# Edits to a nanobody against a bacterial histidine kinase

The target is a histidine kinase from the Terrabacteria group, or possibly one domain of it.

Target sequence: MGIFLTSSDELYSFVKDEFGETDNYLIAMKHNSFAKSLLKATISTIYRNMDSSRNFILYFDEKGIHEKEMSFSDKSPFVLIPWNEIEEFTEDEKWNKVILKVNHLGKVYGYEIPFNGRIMKGNKERYNILHENSYHRLD

Starting nanobody sequence: QLQLVESGGGLVQAGGSMRLSCAASGFGNIKAMGWHRQAPGKQRELVAKIYGGTTYYDDSVKGRFTISRDNTKNTVYLQMNSLKVEDTAVYYCAAISYDGNRWTAYWGQGTQVTVSS

The two are predicted to dock like this:
Amino acid sequence: MGIFLTSSDELYSFVKDEFGETDNYLIAMKHNSFAKSLLKATISTIYRNMDSSRNFILYFDEKGIHEKEMSFSDKSPFVLIPWNEIEEFTEDEKWNKVILKVNHLGKVYGYEIPFNGRIMKGNKERYNILHENSYHRLD
Amino acid sequence: QLQLVESGGGLVQAGGSMRLSCAASGFGNIKAMGWHRQAPGKQRELVAKIYGGTTYYDDSVKGRFTISRDNTKNTVYLQMNSLKVEDTAVYYCAAISYDGNRWTAYWGQGTQVTVSS
């Protein structure tokens, strides 16, 4: 897993092996739950920042968002977040990234999608494709 | 008021054809439209969708059903040919909108399609 994630080409190959040839994925950094952070932000800002930056593969299809953490030690499969369990889905596009917010069963998750970076190469183009195709959502 | 209104359902013999319509009103920016169906005792399933100029079909209807959209009227159509008894279901129109920040899914009330042998 770790060696596969050192370049965008290796990551593309990993996604292709799992889902077939596709542009329907993003490489993300997942933020802490916003609901939890309201209580802890004043006490543990430094602690929260130390825990906040984990990298994920997000694959999008008609079923929902398939999420997998990129970790040297984590071999777990993709976890499906079904569209019909997502209560709110928003985009906040900046000049160098987009922030996706997903409200899953009352719990809000933030995904930062940088447009630059070694493993982030292709994110902008894939985001544009997903945005134009409504993330393959019809649910 | 945001509305999706289906029409065109009813009773048809196996092997026959039927055309469903769904008119969207009150929407500002519809990115995708499509059809789901729900047979008695079954889960709702995607039948077809159209987004941009691109179409998607479930394998069970490919070659028999055709989705099209009239962008000037915000209306989507489902032409259903070579109908089978297993196509019997309530057909729901769906639309996905984007307001510059939020993605939202909308559903119609449904229209019954009954295919008799």
């Amino acid at each position: 897993m770790g060696i596969f994630l050192t370049s965008s080409d290796e990551l593309y190959s990993f996604v292709k092996d799992e889902f077939g040839e596709t542009d329907n994925y993003l490489i993300a950094m997942k933020h802490n739950s916003f609901a939890k952070s309201l209580l802890k932000a004043t006490i543990s800002t430094i602690y929260r920042n130390m825990d906040s930056s984990r990298n994920f593969i997000l694959y999008f299809d008609e079923k929902g968002i398939h999420e997998k953490e990129m970790s040297f030690s984590d071999k777990s499969p993709f976890v499906l977040i079904p569209w019909n369990e997502i209560e709110e889905f928003t985009e906040d596009e900046k000049w160098n990234k987009v922030i996706l917010k997903v409200n899953h069963l009352g719990k809000v998750y933030g995904y930062e999608i940088p447009f630059n970076g070694r493993i982030m190469k292709g994110n902008k183009e894939r985001y544009n494709i997903l945005h134009e195709n409504s993330y393959h959502r019809l649910d | 008021q945001l509305q999706l209104v289906e029409s065109g359902g009813g009773l048809v013999q196996a092997g026959g054809s039927m055309r469903l319509s769904c008119a969207a009103s009150g929407f500002g920016n519809i990115k995708a439209m499509g059809w789901h169906r729900q047979a008695p005792g079954k889960q709702r399933e995607l039948v077809a969708k159209i987004y941009g100029g691109t179409t998607y079909y479930d394998d069970s209807v490919k070659g028999r059903f055709t989705i099209s959209r009239d962008n000037t009227k915000n209306t989507v159509y489902l032409q259903m040919n070579s109908l089978k008894v297993e196509d019997t279901a309530v057909y729901y129109c769906a639309a996905i909108s984007y307001d510059g920040n939020r993605w939202t899914a909308y559903w119609g009330q449904g229209t019954q399609v009954t295919v008799s042998s």

The target site comprises a strand (E88–E91), a helical segment (H131–N133) and the following loop (S134–D139). Numbering is sequential along each chain and follows no antibody scheme. All structures and binding outcomes here come from computation, not measurement.

## Y51R and R102K

Binder Y51, in CDR2, rests against target N133, while R102, in CDR3, touches target T90 and forms a salt bridge with E88. Predicted binding after these edits is greatly improved, and the variant becomes the running best.

R51 adds a hydrogen bond to target N133, and K102 keeps its packing without the salt bridge. Binder K49 gains a salt bridge to target D139. The new polar contacts may help, but neither edit can be credited alone.

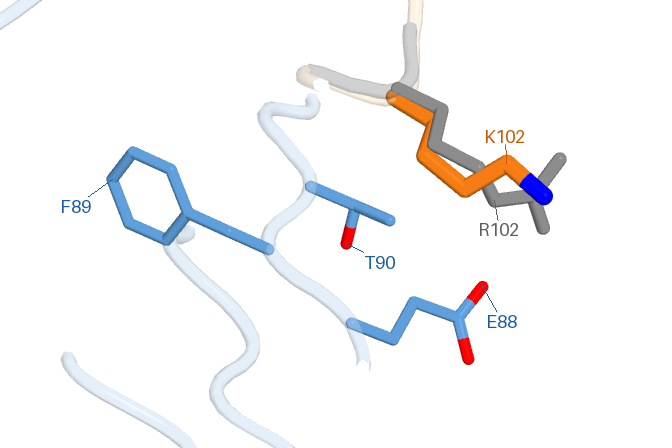
R102K beside target E88, F89 and T90, with the old side chain gray, the new one orange and target residues blue. Throughout, dashed lines are the polar contacts of just the one model drawn; the text goes by what most predictions agree on, which may be fewer bonds.

## A94I and I96V

In CDR3, A94 contacts target L138, and I96 contacts target R137 and L138. The variant's modelled grip is far looser than before, so neither edit is kept.

Both new residues touch target L138, but V96 loses R137. The shorter valine may leave a gap, or the larger isoleucine may crowd the loop.

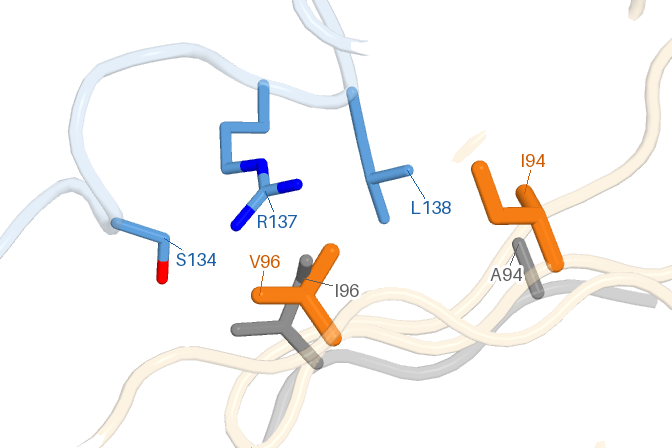
A94I and I96V near target S134, R137 and L138.

## I96Y and W103D

Binder I96 lies against the target loop. W103, also in CDR3, pairs its backbone with target F89, hydrogen-bonds to E91 and nestles among these residues, H131, S134 and Y135. In predicted binding, the variant is severely impaired and is set aside.

No reliable bound structure emerges. A small, charged aspartate probably cannot replace the indole's broad packing, although Y96 may also contribute.

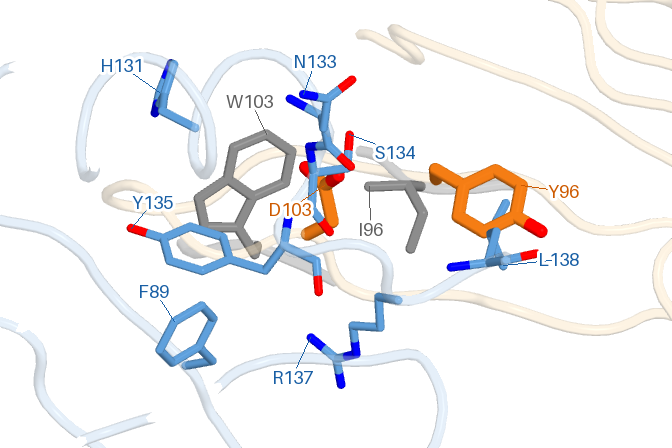
W103D and I96Y laid onto the earlier pose, near target F89, H131, Y135 and R137.

## R51Y and A105P

Binder R51 hydrogen-bonds to target N133, and A105, in CDR3, only grazes target R137. Computed binding surpasses that of the running best, and both edits carry forward.

The restored Y51 touches target N133 without the hydrogen bond, while P105 lies against target R137 and D139. Binder K49 trades its salt bridge for a bond to the target N133 backbone. Proline may add packing and stiffen CDR3, though its effect is not isolated.

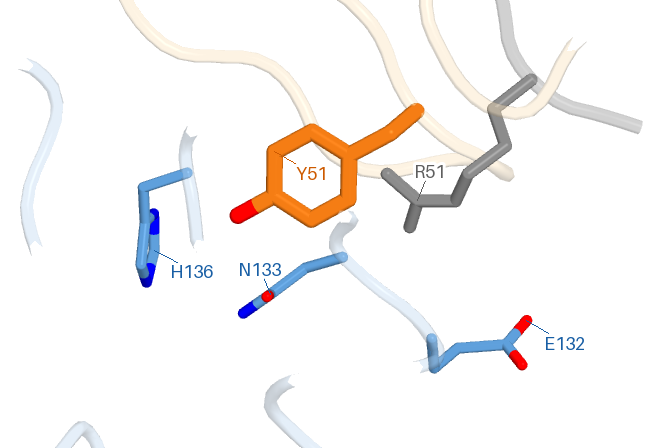
R51Y beside target E132, N133 and H136.

## I96D and Y98G

Binder I96 contacts target R137 and L138. Y98, in CDR3, lies against target E91 and H131 and hydrogen-bonds to the former. Engagement is predicted to fade sharply, and the running best stands.

The binder cannot be placed with confidence. Plausibly, aspartate puts a charge where nonpolar packing is needed, while glycine removes an aromatic surface and loosens CDR3.

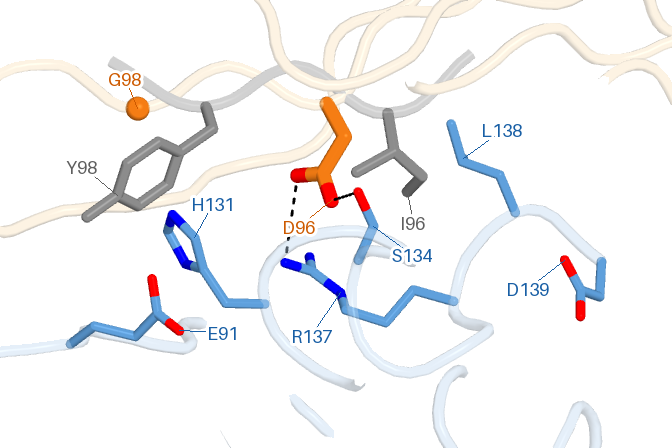
I96D and Y98G near target E91, H131, R137 and L138.

## Y98R and N101W

Binder Y98 touches target E91 and H131. N101, in CDR3, touches target T90 and bonds to the E91 backbone through both its main chain and side chain. Modelled binding after these edits is greatly reduced, and both are dropped.

The bound arrangement is uncertain. Losing the tyrosine ring, or replacing a small amide with a bulky indole, may disturb pairing with the target strand.

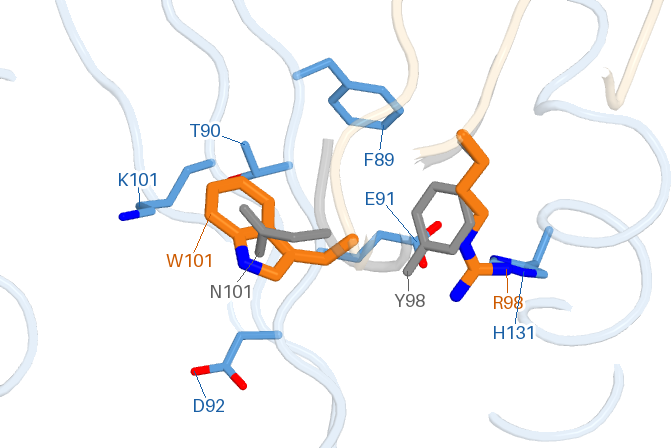
N101W and Y98R superposed on the earlier pose, near target T90, E91 and H131.

## I96W and P105Q

Binder I96 meets target R137 and L138, and P105 meets target R137 and D139. The variant's predicted grip is much looser, leaving the running best unchanged.

W96 contacts target S134 and R137 but loses L138, and Q105 loses the proline's packing. They hydrogen-bond to the target backbone at S134 and D139, respectively, which apparently does not make up for the altered fit.

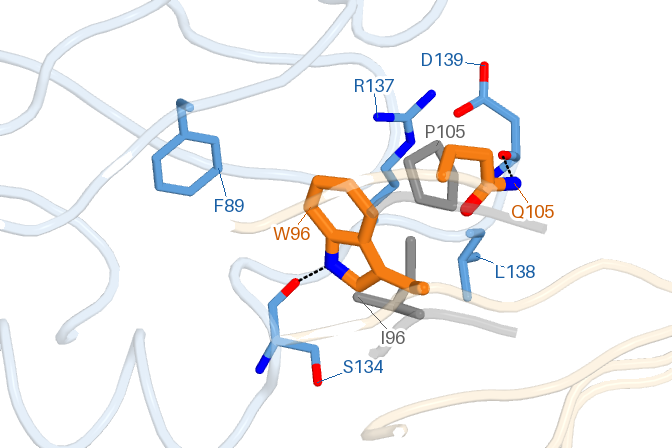
I96W and P105Q with target S134, R137, L138 and D139.

## K31Y

Binder K31, in CDR1, makes only glancing contact with target H131. Binding is computed to be severely impaired, and the edit is discarded.

No dependable pose results, and the lysine's slight contact does not explain so large a loss.

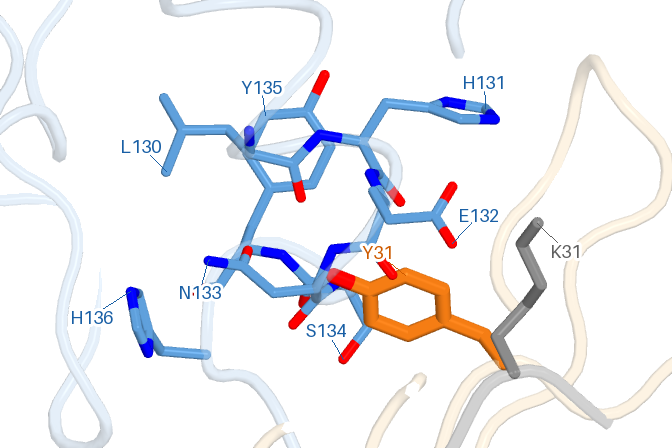
K31Y laid onto the earlier pose, beside target L130–H136.

## K102R

Binder K102 lies against target E88 and T90. Predicted binding resembles that of the running best, which keeps its lysine.

Arginine retains both contacts and restores the salt bridge to target E88. Either long, positive side chain seems to suit this position, so R102K alone is unlikely to explain the first variant's gain.

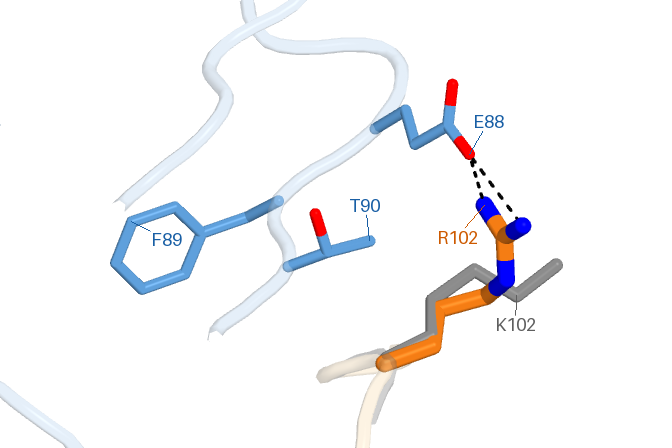
K102R beside target E88, F89 and T90.

## Y51H and Y98G

Binder Y51 touches target N133, and Y98 touches target E91 and H131. The variant's modelled engagement fades sharply, and neither edit is retained.

No trustworthy complex is obtained. Both variants containing Y98G fare badly, suggesting that the ring matters, but each carries a second edit.

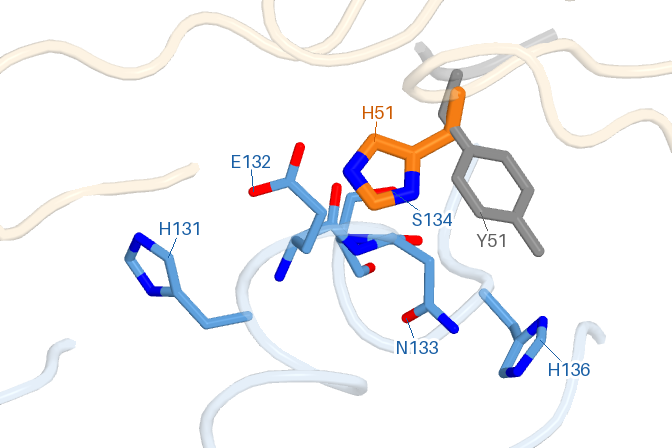
Y51H superposed on the earlier pose, near target E132, N133 and H136.

## G53E and K102I

Binder G53, in CDR2, has no persistent target contact, while K102 touches target E88 and T90. Predicted binding after these edits is reduced, so the running best stays.

E53 likewise makes no lasting contact, and I102 keeps target T90 but loses E88. Removing a positive charge beside that glutamate may be the cost, though replacing glycine could also strain CDR2.

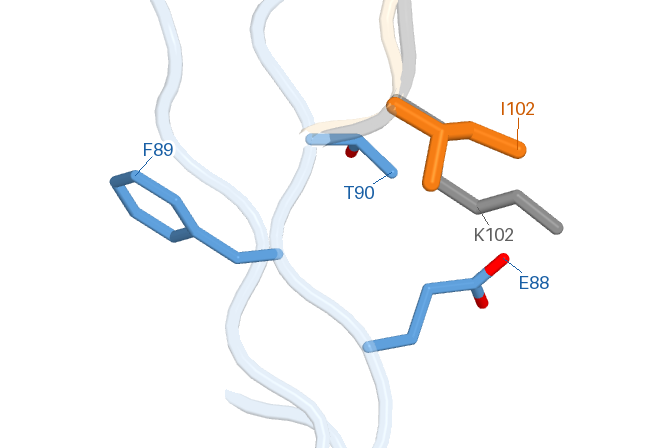
K102I beside target E88, F89 and T90.

## Y98L and P105L

Binder Y98 contacts target E91 and H131, and P105 contacts target R137 and D139. The computed grip is looser than before, and the edits are not kept.

L98 only brushes the tyrosine's partners and lacks its hydrogen bond, while L105 shifts to target L138. Nonpolar character alone seems insufficient at one or both positions.

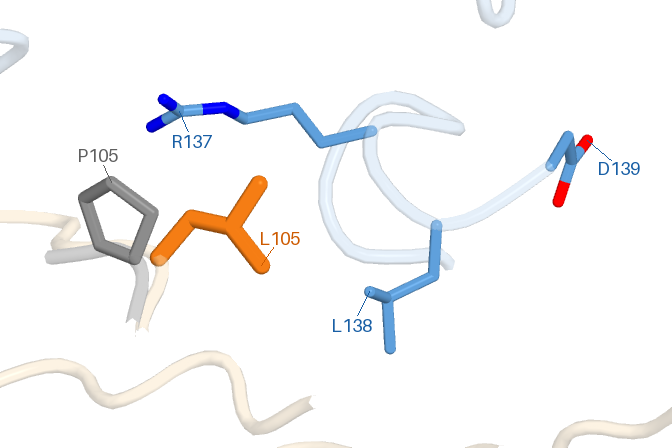
P105L beside target R137, L138 and D139.

## N101L and K102N

Binder N101 bonds to the target E91 backbone, K102 touches target E88, and both contact target T90. In modelled binding, the variant is greatly impaired and is set aside.

L101 preserves the packing and backbone pairing but loses the side-chain hydrogen bond, and N102 scarcely reaches the strand. Both changes plausibly weaken the hold on this edge of the site.

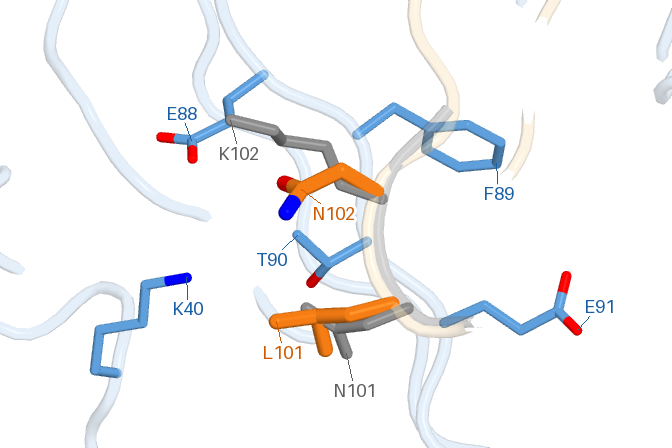
N101L and K102N along target E88–E91.

## A32K

Binder A32, in CDR1, lightly brushes target S134 and L138. Predicted binding surpasses that of the running best, and the edit carries forward.

K32 hydrogen-bonds to the target N133 side chain and the backbones of N133 and R137, and forms a salt bridge with D139. Binder K49 also pairs with target D139, although some framework packing against target L138 is lost. Lysine's reach probably lets its charged tip meet oxygen atoms that alanine leaves unused.

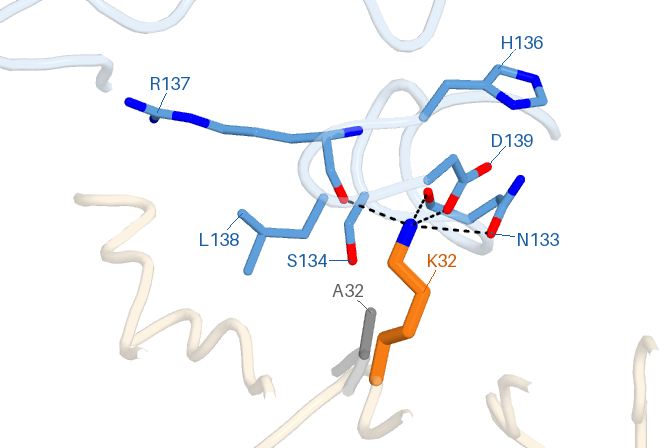
A32K among target N133, S134, R137 and D139.

## I96L and P105T

Binder I96 now lies against target S134 and R137, and P105 against target R137 and L138. Engagement is expected to weaken, and neither edit is adopted.

L96 loses target S134, while T105 keeps target L138 and exchanges packing against R137 for a hydrogen bond. Binder K32 and K49 lose their bonds to target N133, suggesting that small changes in CDR3 shape can disturb the neighboring polar network.

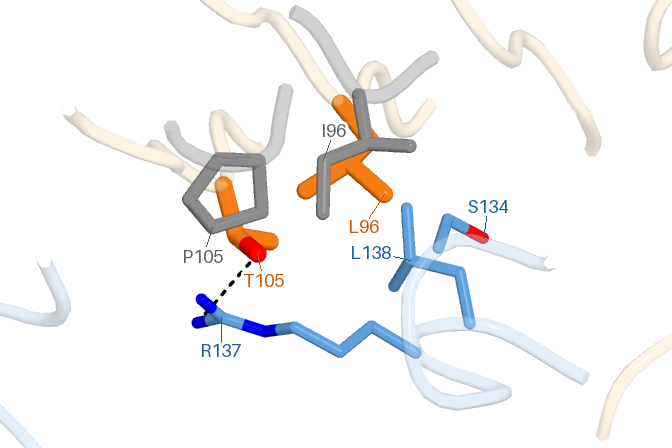
I96L and P105T near target S134, R137 and L138.

## The design with A32K, R102K and A105P

The best design overall differs from the start by A32K, R102K and A105P. Its predicted binding is far better, and its interface is modelled with confidence.

Final sequence: QLQLVESGGGLVQAGGSMRLSCAASGFGNIKKMGWHRQAPGKQRELVAKIYGGTTYYDDSVKGRFTISRDNTKNTVYLQMNSLKVEDTAVYYCAAISYDGNKWTPYWGQGTQVTVSS

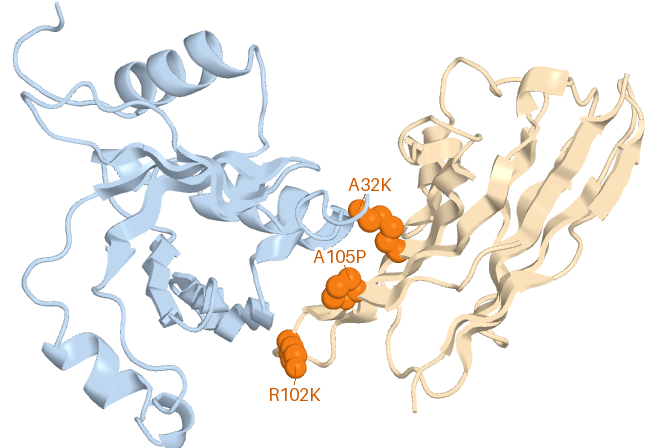
The final complex, with the target pale blue, the binder pale orange and side chains that differ from the start as orange spheres.

## What the target wants from a binder

Along the target strand, the predictions favor a CDR3 that pairs its backbone with target F89 and E91. Binder W103 spans the strand and helix, supported by an aromatic Y98, a hydrogen-bonding N101, and lysine or arginine at 102 facing target E88.

At the target loop, they favor compact nonpolar packing from binder I96 and P105, with a small A94 alongside. Binder K32 and K49 supply long, positive side chains for target N133 and D139, while position 51 accommodates tyrosine or arginine.

The predictions disfavor tyrosine at binder position 31. They also argue against replacing I96, Y98, N101 or W103, or removing the charge at 102, although that evidence comes from paired edits. New hydrogen bonds appear to be a poor trade when they displace the binder's close CDR3 packing.